# Side-chain edits in a minibinder against a Phaeodactylibacter gluconate 2-dehydrogenase subunit 3 family protein

Target sequence: MIKSIESLPPEKQKVLYDAIPYITLLVAGADGIIEDAELERGEKIAHIRTFHFHAEWQEYYKKVDERLHERLLELIRALPRTAPERQEAISKELSKLNDILPLLDPKHAKHFYDGLLSFARYVAKASGGIIGWMSIGPKEAKVVDLPMIEPVD

Starting binder sequence (88 residues): NEGNVEGLSEEEKYEEDNKKFEALVKIFALALAIVKRLKEEGSEEGLKRAKETDELYDKFKKIAEANGNIKLSEIKKVVKLFEKLAKQ

Predicted structure:
Amino acid sequence: MIKSIESLPPEKQKVLYDAIPYITLLVAGADGIIEDAELERGEKIAHIRTFHFHAEWQEYYKKVDERLHERLLELIRALPRTAPERQEAISKELSKLNDILPLLDPKHAKHFYDGLLSFARYVAKASGGIIGWMSIGPKEAKVVDLPMIEPVD
Amino acid sequence: NEGNVEGLSEEEKYEEDNKKFEALVKIFALALAIVKRLKEEGSEEGLKRAKETDELYDKFKKIAEANGNIKLSEIKKVVKLFEKLAKQ
Repeated sequence: MIKSIESLPPEKQKVLYDAIPYITLLVAGADGIIEDAELERGEKIAHIRTFHFHAEWQEYYKKVDERLHERLLELIRALPRTAPERQEAISKELSKLNDILPLLDPKHAKHFYDGLLSFARYVAKASGGIIGWMSIGPKEAKVVDLPMIEPVD
Repeated sequence: NEGNVEGLSEEEKYEEDNKKFEALVKIFALALAIVKRLKEEGSEEGLKRAKETDELYDKFKKIAEANGNIKLSEIKKVVKLFEKLAKQ
């Protein structure tokens, strides 16, 4: 997996590594306000993937995790402040994956896409209390399926 | 492939890794929910228990970080521990 990414131009590699911080902000900011606790959820979930996820993906998540907090802060400063405009900007960036995922080995592309979907869902699910663990709020439900990314099957 | 689990196909190992990840995220989510509830109660006892829950989670996280091959059954025991704490 990581070797397939390294064969790509740096510009495309950046899009792949930025997917996690963008999805974090998309889900965390779905109700309009991005709170520190919501960023922490994305950071912790990504960090768990560095040591207990598919071995072929652990190096990808380790590279994401190295600067994830800093990257999230950079993006918050650069993105529009309103939820609709922010969602549009994030969707534009995530949609670049549609030109990149076909360049990867098909099995890796499918696992990557499924991993992004599960990441978004777990960020959304982690926001609830004990009762809310298994449910996704209505604002998050609009974005967790990542409609700007074409499904990889 | 990283198939260090004896006797499993590549697909079976992938599904096992998914189950381990789901259990680890559930532990994190439970710990977060417990701490949030206790802090919202705001009592001195609640704040103490919130700190103890955070410390318990951090201890488990350090063990998990140090041992990338923890068995799913061991992770599930920790899920049950946090589920019990959530019911208190």

The site on this gluconate 2-dehydrogenase subunit 3 family protein spans helices and adjoining loops. The target offers nonpolar and aromatic surface (I45, I48, F51, Y122, I130, W133), basic side chains (R41, K44, R49) and several histidines. Binder helix 1 supplies most of the starting interface, while helix 2 and the following loop lie against target residues K44 to H52. All structures, gains, losses and neutral effects described here are computed estimates, not measurements.

## K61E

Our calculations indicate that K61E favors complex formation relative to the starting binder. In helix 2, binder K61 holds a positive charge close to target K44. Glutamate instead packs against that lysine and forms a salt bridge with it. Turning repulsion into attraction probably explains the gain, even though binder E65 loses its hydrogen bond to target H47. This variant becomes the working design.

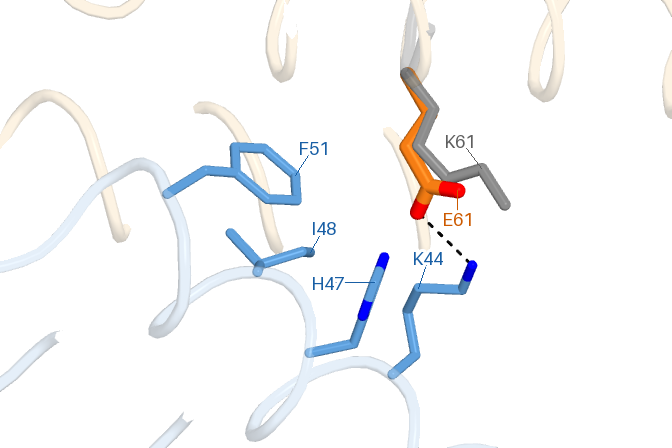
K61E beside target K44, H47, I48 and F51, with the old side chain in gray, the new one in orange and target residues in blue. Dashes in these pictures mark polar contacts in a single prediction; the text goes by what most predictions agree on, which may be fewer bonds.

## Y14S + E65I

Modelling places Y14S + E65I far below the working design. Before the edits, binder Y14 in helix 1 rests against target H54 and H111, and binder E65 in helix 2 against target F51. The variant cannot be positioned reliably on the target, so its contacts are unknown and the loss cannot be assigned to either edit. Neither is kept.

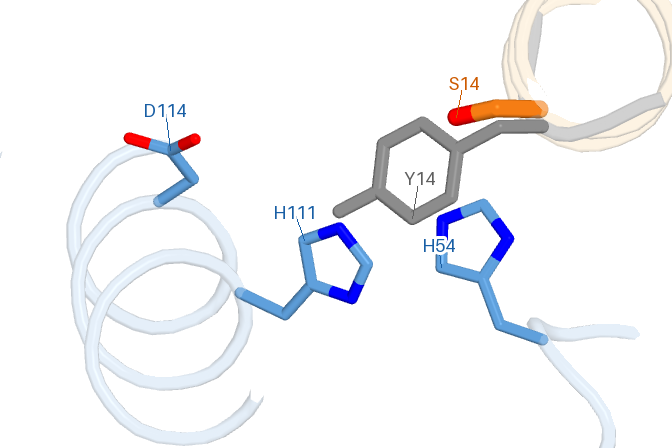
Y14S, with the variant laid onto the earlier design's pose, near target H54, H111 and D114.

## A33I + A86M

For A33I + A86M, predicted affinity is similar to that of the working design. Binder position 33 in helix 1 contacts target I130 as either residue, and methionine at 86 in helix 3 turns a glancing contact with I130 into packing. Meanwhile, binder loop residues N67 and I70 lose their contacts with target H52, which may offset any benefit. Both alanines stay.

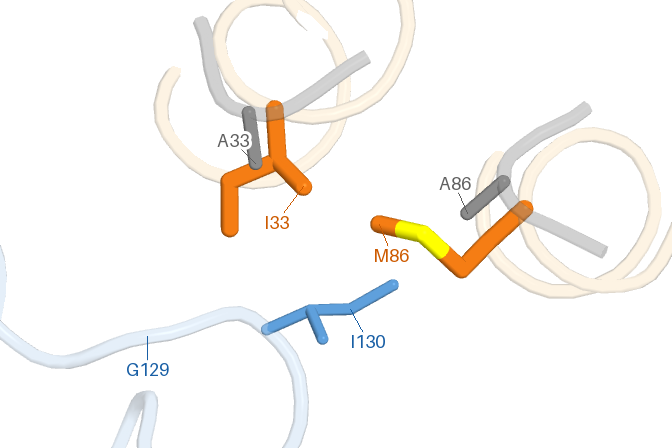
A33I + A86M with target G129 and I130.

## L32R + G68P

Predicted binding improves after L32R + G68P. Binder L32 in helix 1 lies against target R41, whereas arginine forms a salt bridge with the neighboring target E40. Binder loop position 68 only grazes target H52 before and after. The new charge pair is a plausible cause, although proline may also help by stiffening the loop. Both edits enter the working design.

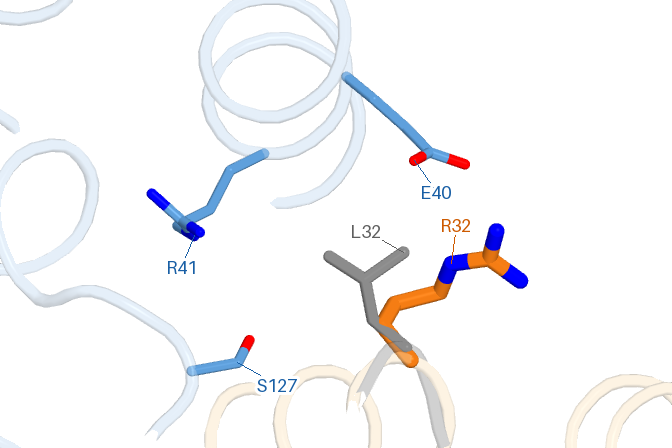
L32R with target E40, R41 and S127.

## N18E

The calculations indicate that N18E is neutral toward complex formation. Asparagine and glutamate at this helix 1 position both hydrogen-bond to target H54, so the added length and charge appear to contribute little. The working design retains N18.

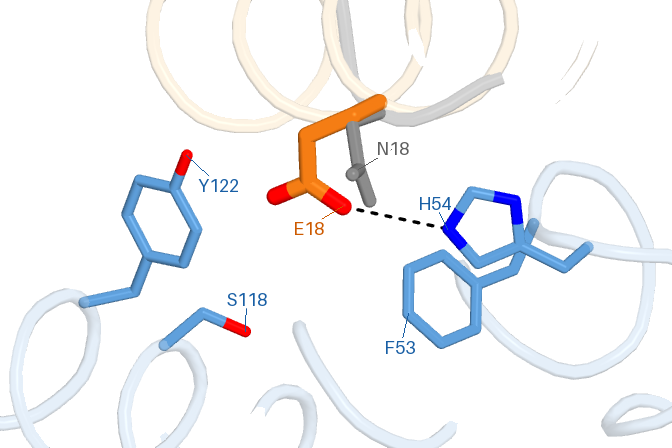
N18E among target F53, H54, S118 and Y122.

## R37M + E65W

R37M + E65W is computed to rank below the working design. Binder position 37 in helix 1 has no lasting target contact in either form, and tryptophan at 65 meets target F51 as glutamate does. These contacts do not explain the decline, though both edits trade a charged side chain for a more hydrophobic one. The pair is set aside.

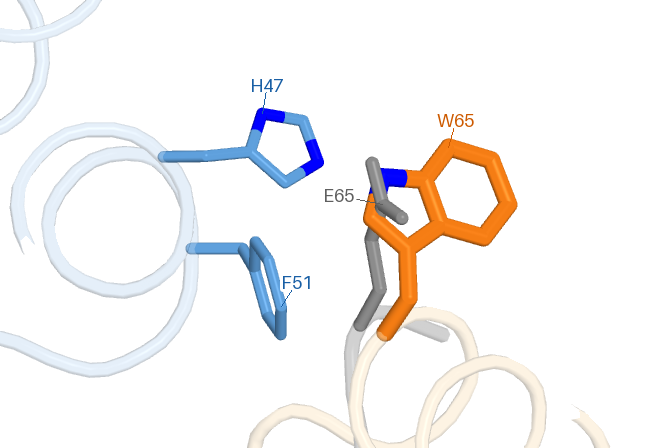
E65W beside target H47 and F51.

## A29I + E65Y

Variant A29I + E65Y has lower predicted affinity than the working design. In helix 1, binder A29 sits against target W133, but the bulkier isoleucine contacts target A126 instead. Tyrosine at 65 still meets target F51. Binder N18 and N67 lose their hydrogen bonds to target H54 and H52, and binder E61 loses its packing against target K44. Added bulk at either position may disturb the fit, and neither edit is retained.

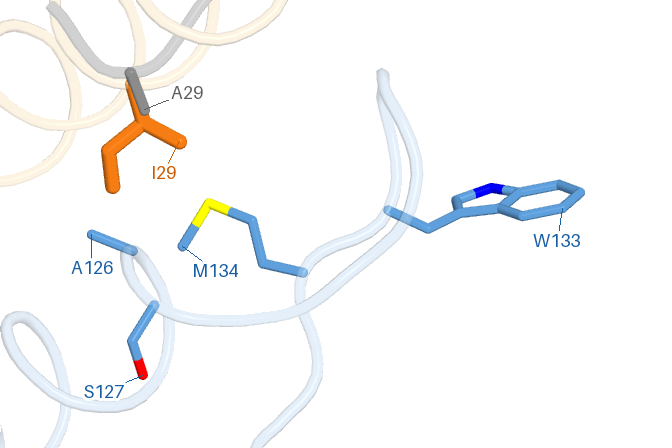
A29I with target A126, S127, W133 and M134.

## L24V + A64E

Binding after L24V + A64E is predicted to be about unchanged. Shortening binder L24 in helix 1 preserves contact with target I48 but gives up H52. In helix 2, binder A64 has a backbone hydrogen bond to target H52, while glutamate both hydrogen-bonds to H52 and packs against it and F51. Elsewhere, binder K20 gains target H52, and binder D17 and N18 release target H54. Gains and losses may cancel, and the working design stands.

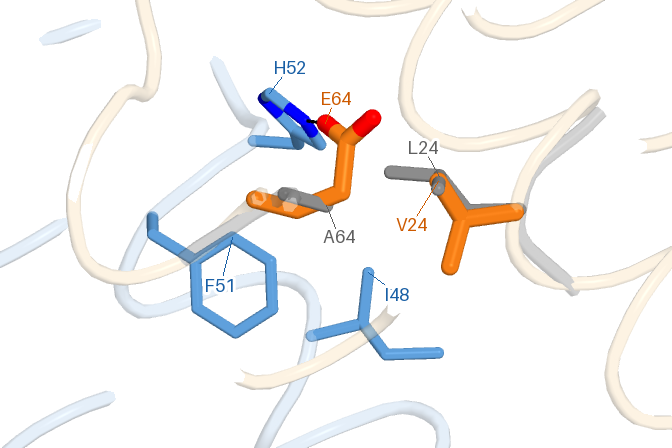
L24V + A64E around target I48, F51 and H52.

## A33H

By our calculations, A33H neither favors nor disfavors the complex. On the current working design, neither alanine nor histidine at this helix 1 position touches the target consistently, which fits the neutral result. The hydrogen bond from binder N18 to target H54 disappears without evident cost. The edit is not carried forward.

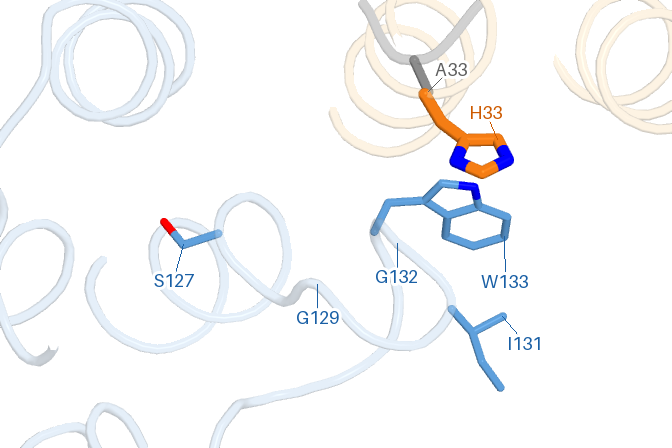
A33H near target G129, I131, G132 and W133.

## E16L + K39R

The prediction puts E16L + K39R level with the working design. Both positions lie in binder helix 1 and make no persistent target contact before or after, so the interface appears indifferent to these edits. Neither is adopted.

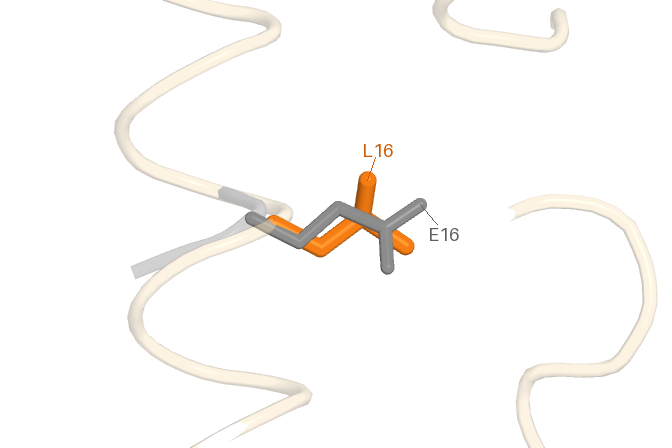
E16L, with no target residue close enough to be drawn.

## E2D

For E2D, expected affinity is close to that of the working design. The edit shortens an acidic side chain at the start of binder helix 1 while preserving its charge, and neither form steadily engages the target. E2 stays.

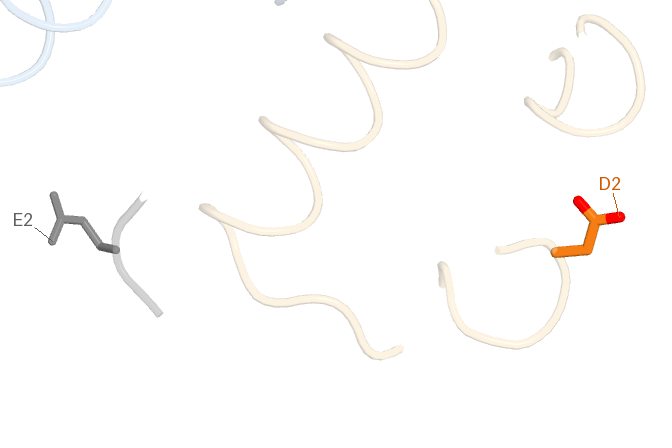
E2D, with the old binder laid onto the new pose and no target residue near enough to be drawn.

## Y14E + F21D

Modelled binding improves after Y14E + F21D. Both edits replace aromatic residues in helix 1 with acids. Binder Y14 packs against target H54 and H111 and hydrogen-bonds to H54, whereas glutamate hydrogen-bonds to H111. Binder F21 lies among target I45, I48, R49, F53 and Y122, and aspartate exchanges that packing for a salt bridge with R49.

The binder also shifts. Its E22 gains a salt bridge with target K125, and its L30 and R32 pack against target I131 and E40, respectively. Binder D17 and N18 lose target H54, and binder A64 loses its backbone hydrogen bond to target H52. Better charge pairing may outweigh the lost aromatic packing, but the two edits cannot be credited separately. Both join the working design.

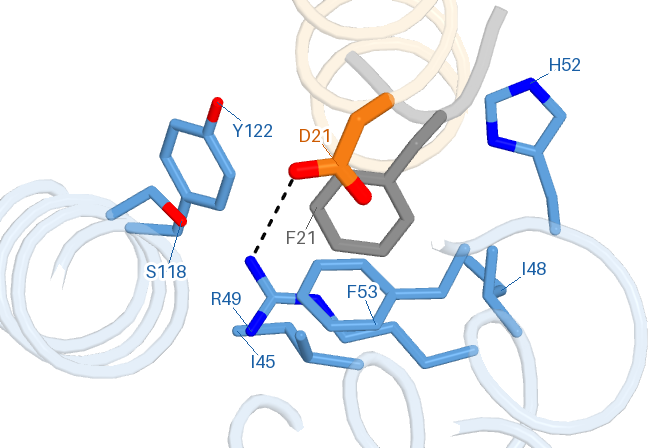
F21D among target I45, I48, R49, F53 and Y122.

## V25I + A33H

Our calculations indicate that V25I + A33H disfavors complex formation. In helix 1, isoleucine keeps the contacts of binder V25 with target I45, Y122 and W133 and adds I48. Binder A33 now touches target I131. Histidine keeps that contact, adds target G132 and hydrogen-bonds to the backbone of target G129 and I130. The added contacts do not account for a loss, although crowding is possible. Both edits are dropped.

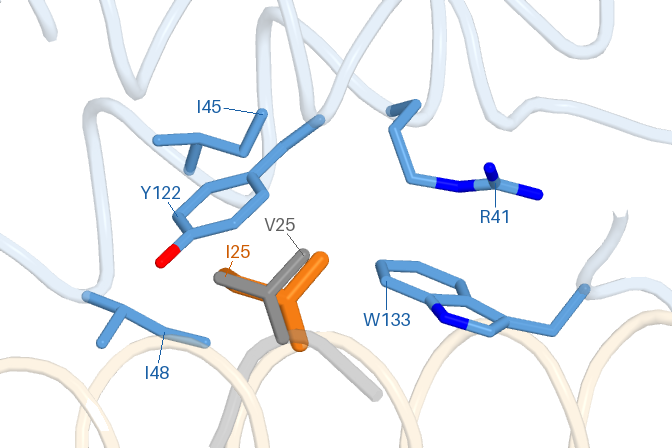
V25I among target R41, I45, I48, Y122 and W133.

## L24I + E61D

Modelling ranks L24I + E61D far below the working design. Isoleucine at binder position 24 keeps target I48 but loses H52. Aspartate at 61 keeps the salt bridge with target K44 but lacks glutamate's packing against K44 and F51. Binder L30 and R32 also lose packing, while binder D21 gains contact with target Y122 and binder Y57 hydrogen-bonds to target K44. Reach may matter as well as charge at 61, though branching at 24 could contribute. The working design is unchanged.

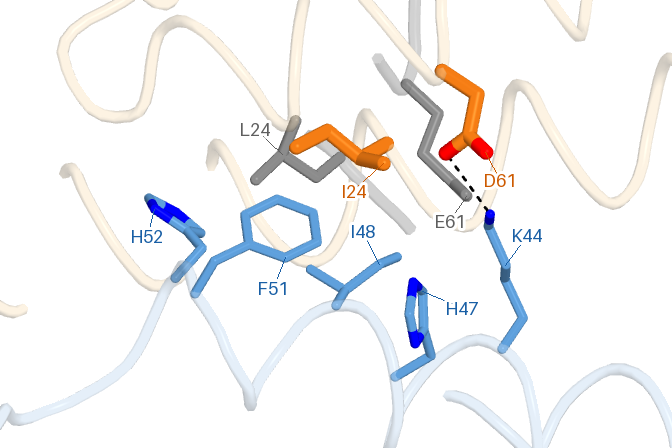
L24I + E61D with target K44, I48, F51 and H52.

## D21S + K36H

Variant D21S + K36H has much lower predicted affinity than the working design. Serine at binder position 21 gives up the salt bridge with target R49, instead hydrogen-bonding to the backbone of target H52 and contacting H52 and F53. Further along helix 1, position 36 goes from no stable contact to brushing target G129.

The pose moves, and binder E22 loses target Y122 and K125. Binder E14 trades target H111 for a salt bridge with K107, close to the like-charged target E56. Losing the R49 pairing plausibly unsettles the helix. Neither edit is kept.

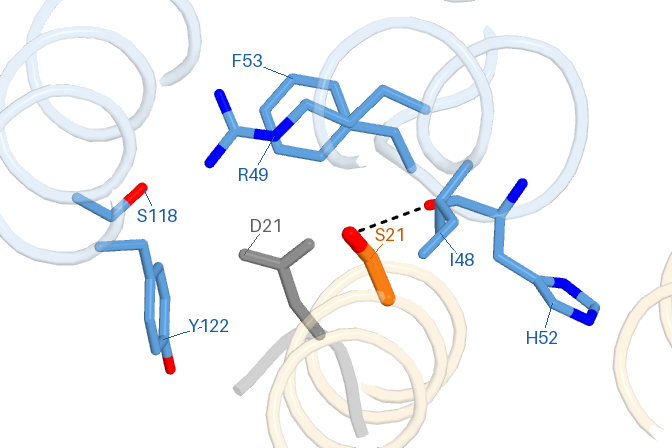
D21S near target R49, H52, F53 and Y122.

## D17H + D21Y

Predicted binding falls sharply after D17H + D21Y. In helix 1, binder position 17 goes from a marginal contact with target H52 to a backbone hydrogen bond. Tyrosine at 21 packs against target I45, I48, R49, H52 and Y122 and adds hydrogen bonds, including one to R49, but the salt bridge is gone. Binder E14 comes close to the like-charged target D114, and binder L30 and R32 lose packing. Extensive neutral contacts appear not to replace the charge pair in this design, and the edits are not adopted.

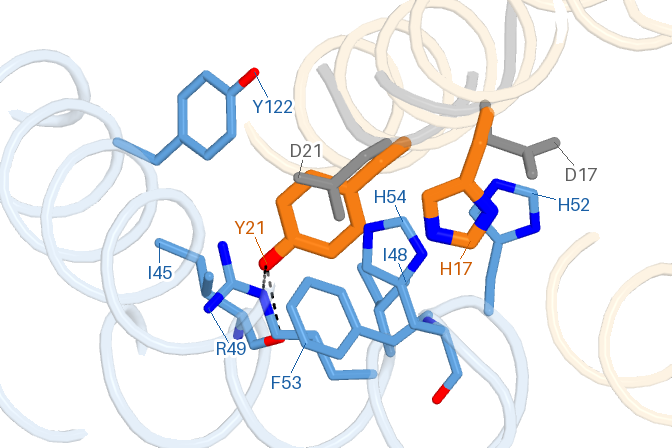
D17H + D21Y among target I45, I48, R49, H52 and Y122.

## The resulting design and what the predictions favor

The best design overall carries Y14E + F21D + L32R + K61E + G68P. It is computed to rank far above the starting binder, and its interface is predicted with confidence.

Final binder sequence: NEGNVEGLSEEEKEEEDNKKDEALVKIFALARAIVKRLKEEGSEEGLKRAKETDELYDKFEKIAEANPNIKLSEIKKVVKLFEKLAKQ

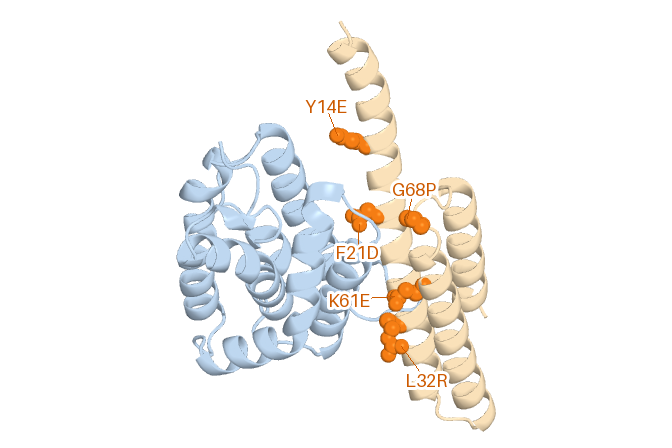
The whole final complex, with the target in pale blue, the binder in pale orange and side chains that differ from the start as orange spheres.

The predictions favor a binder that matches the target's charges. The clearest case is glutamate at binder position 61 opposite target K44, the only gain traced to a single edit. Aspartate at 21 facing target R49, arginine at 32 facing target E40, glutamate at 14 facing target H111 and proline at loop position 68 are supported only through paired edits. Binder E22 adds a salt bridge with target K125.

Between these charges, the favored design packs binder L24 against target I48 and H52, V25 against target I45, Y122 and W133, and F28 against target E40, R41 and K44. Binder K26 and the small A29 cover target W133, while binder L30 and A33 meet target I131.

The predictions argue against lysine at binder position 61. With the caution due to paired edits, they also disfavor shortening E61, removing the charge of D21 once E14 is present, enlarging V25 or A29, and replacing E65 with a hydrophobic or aromatic residue. For this target, they favor complementary charges with enough reach, set around compact nonpolar packing.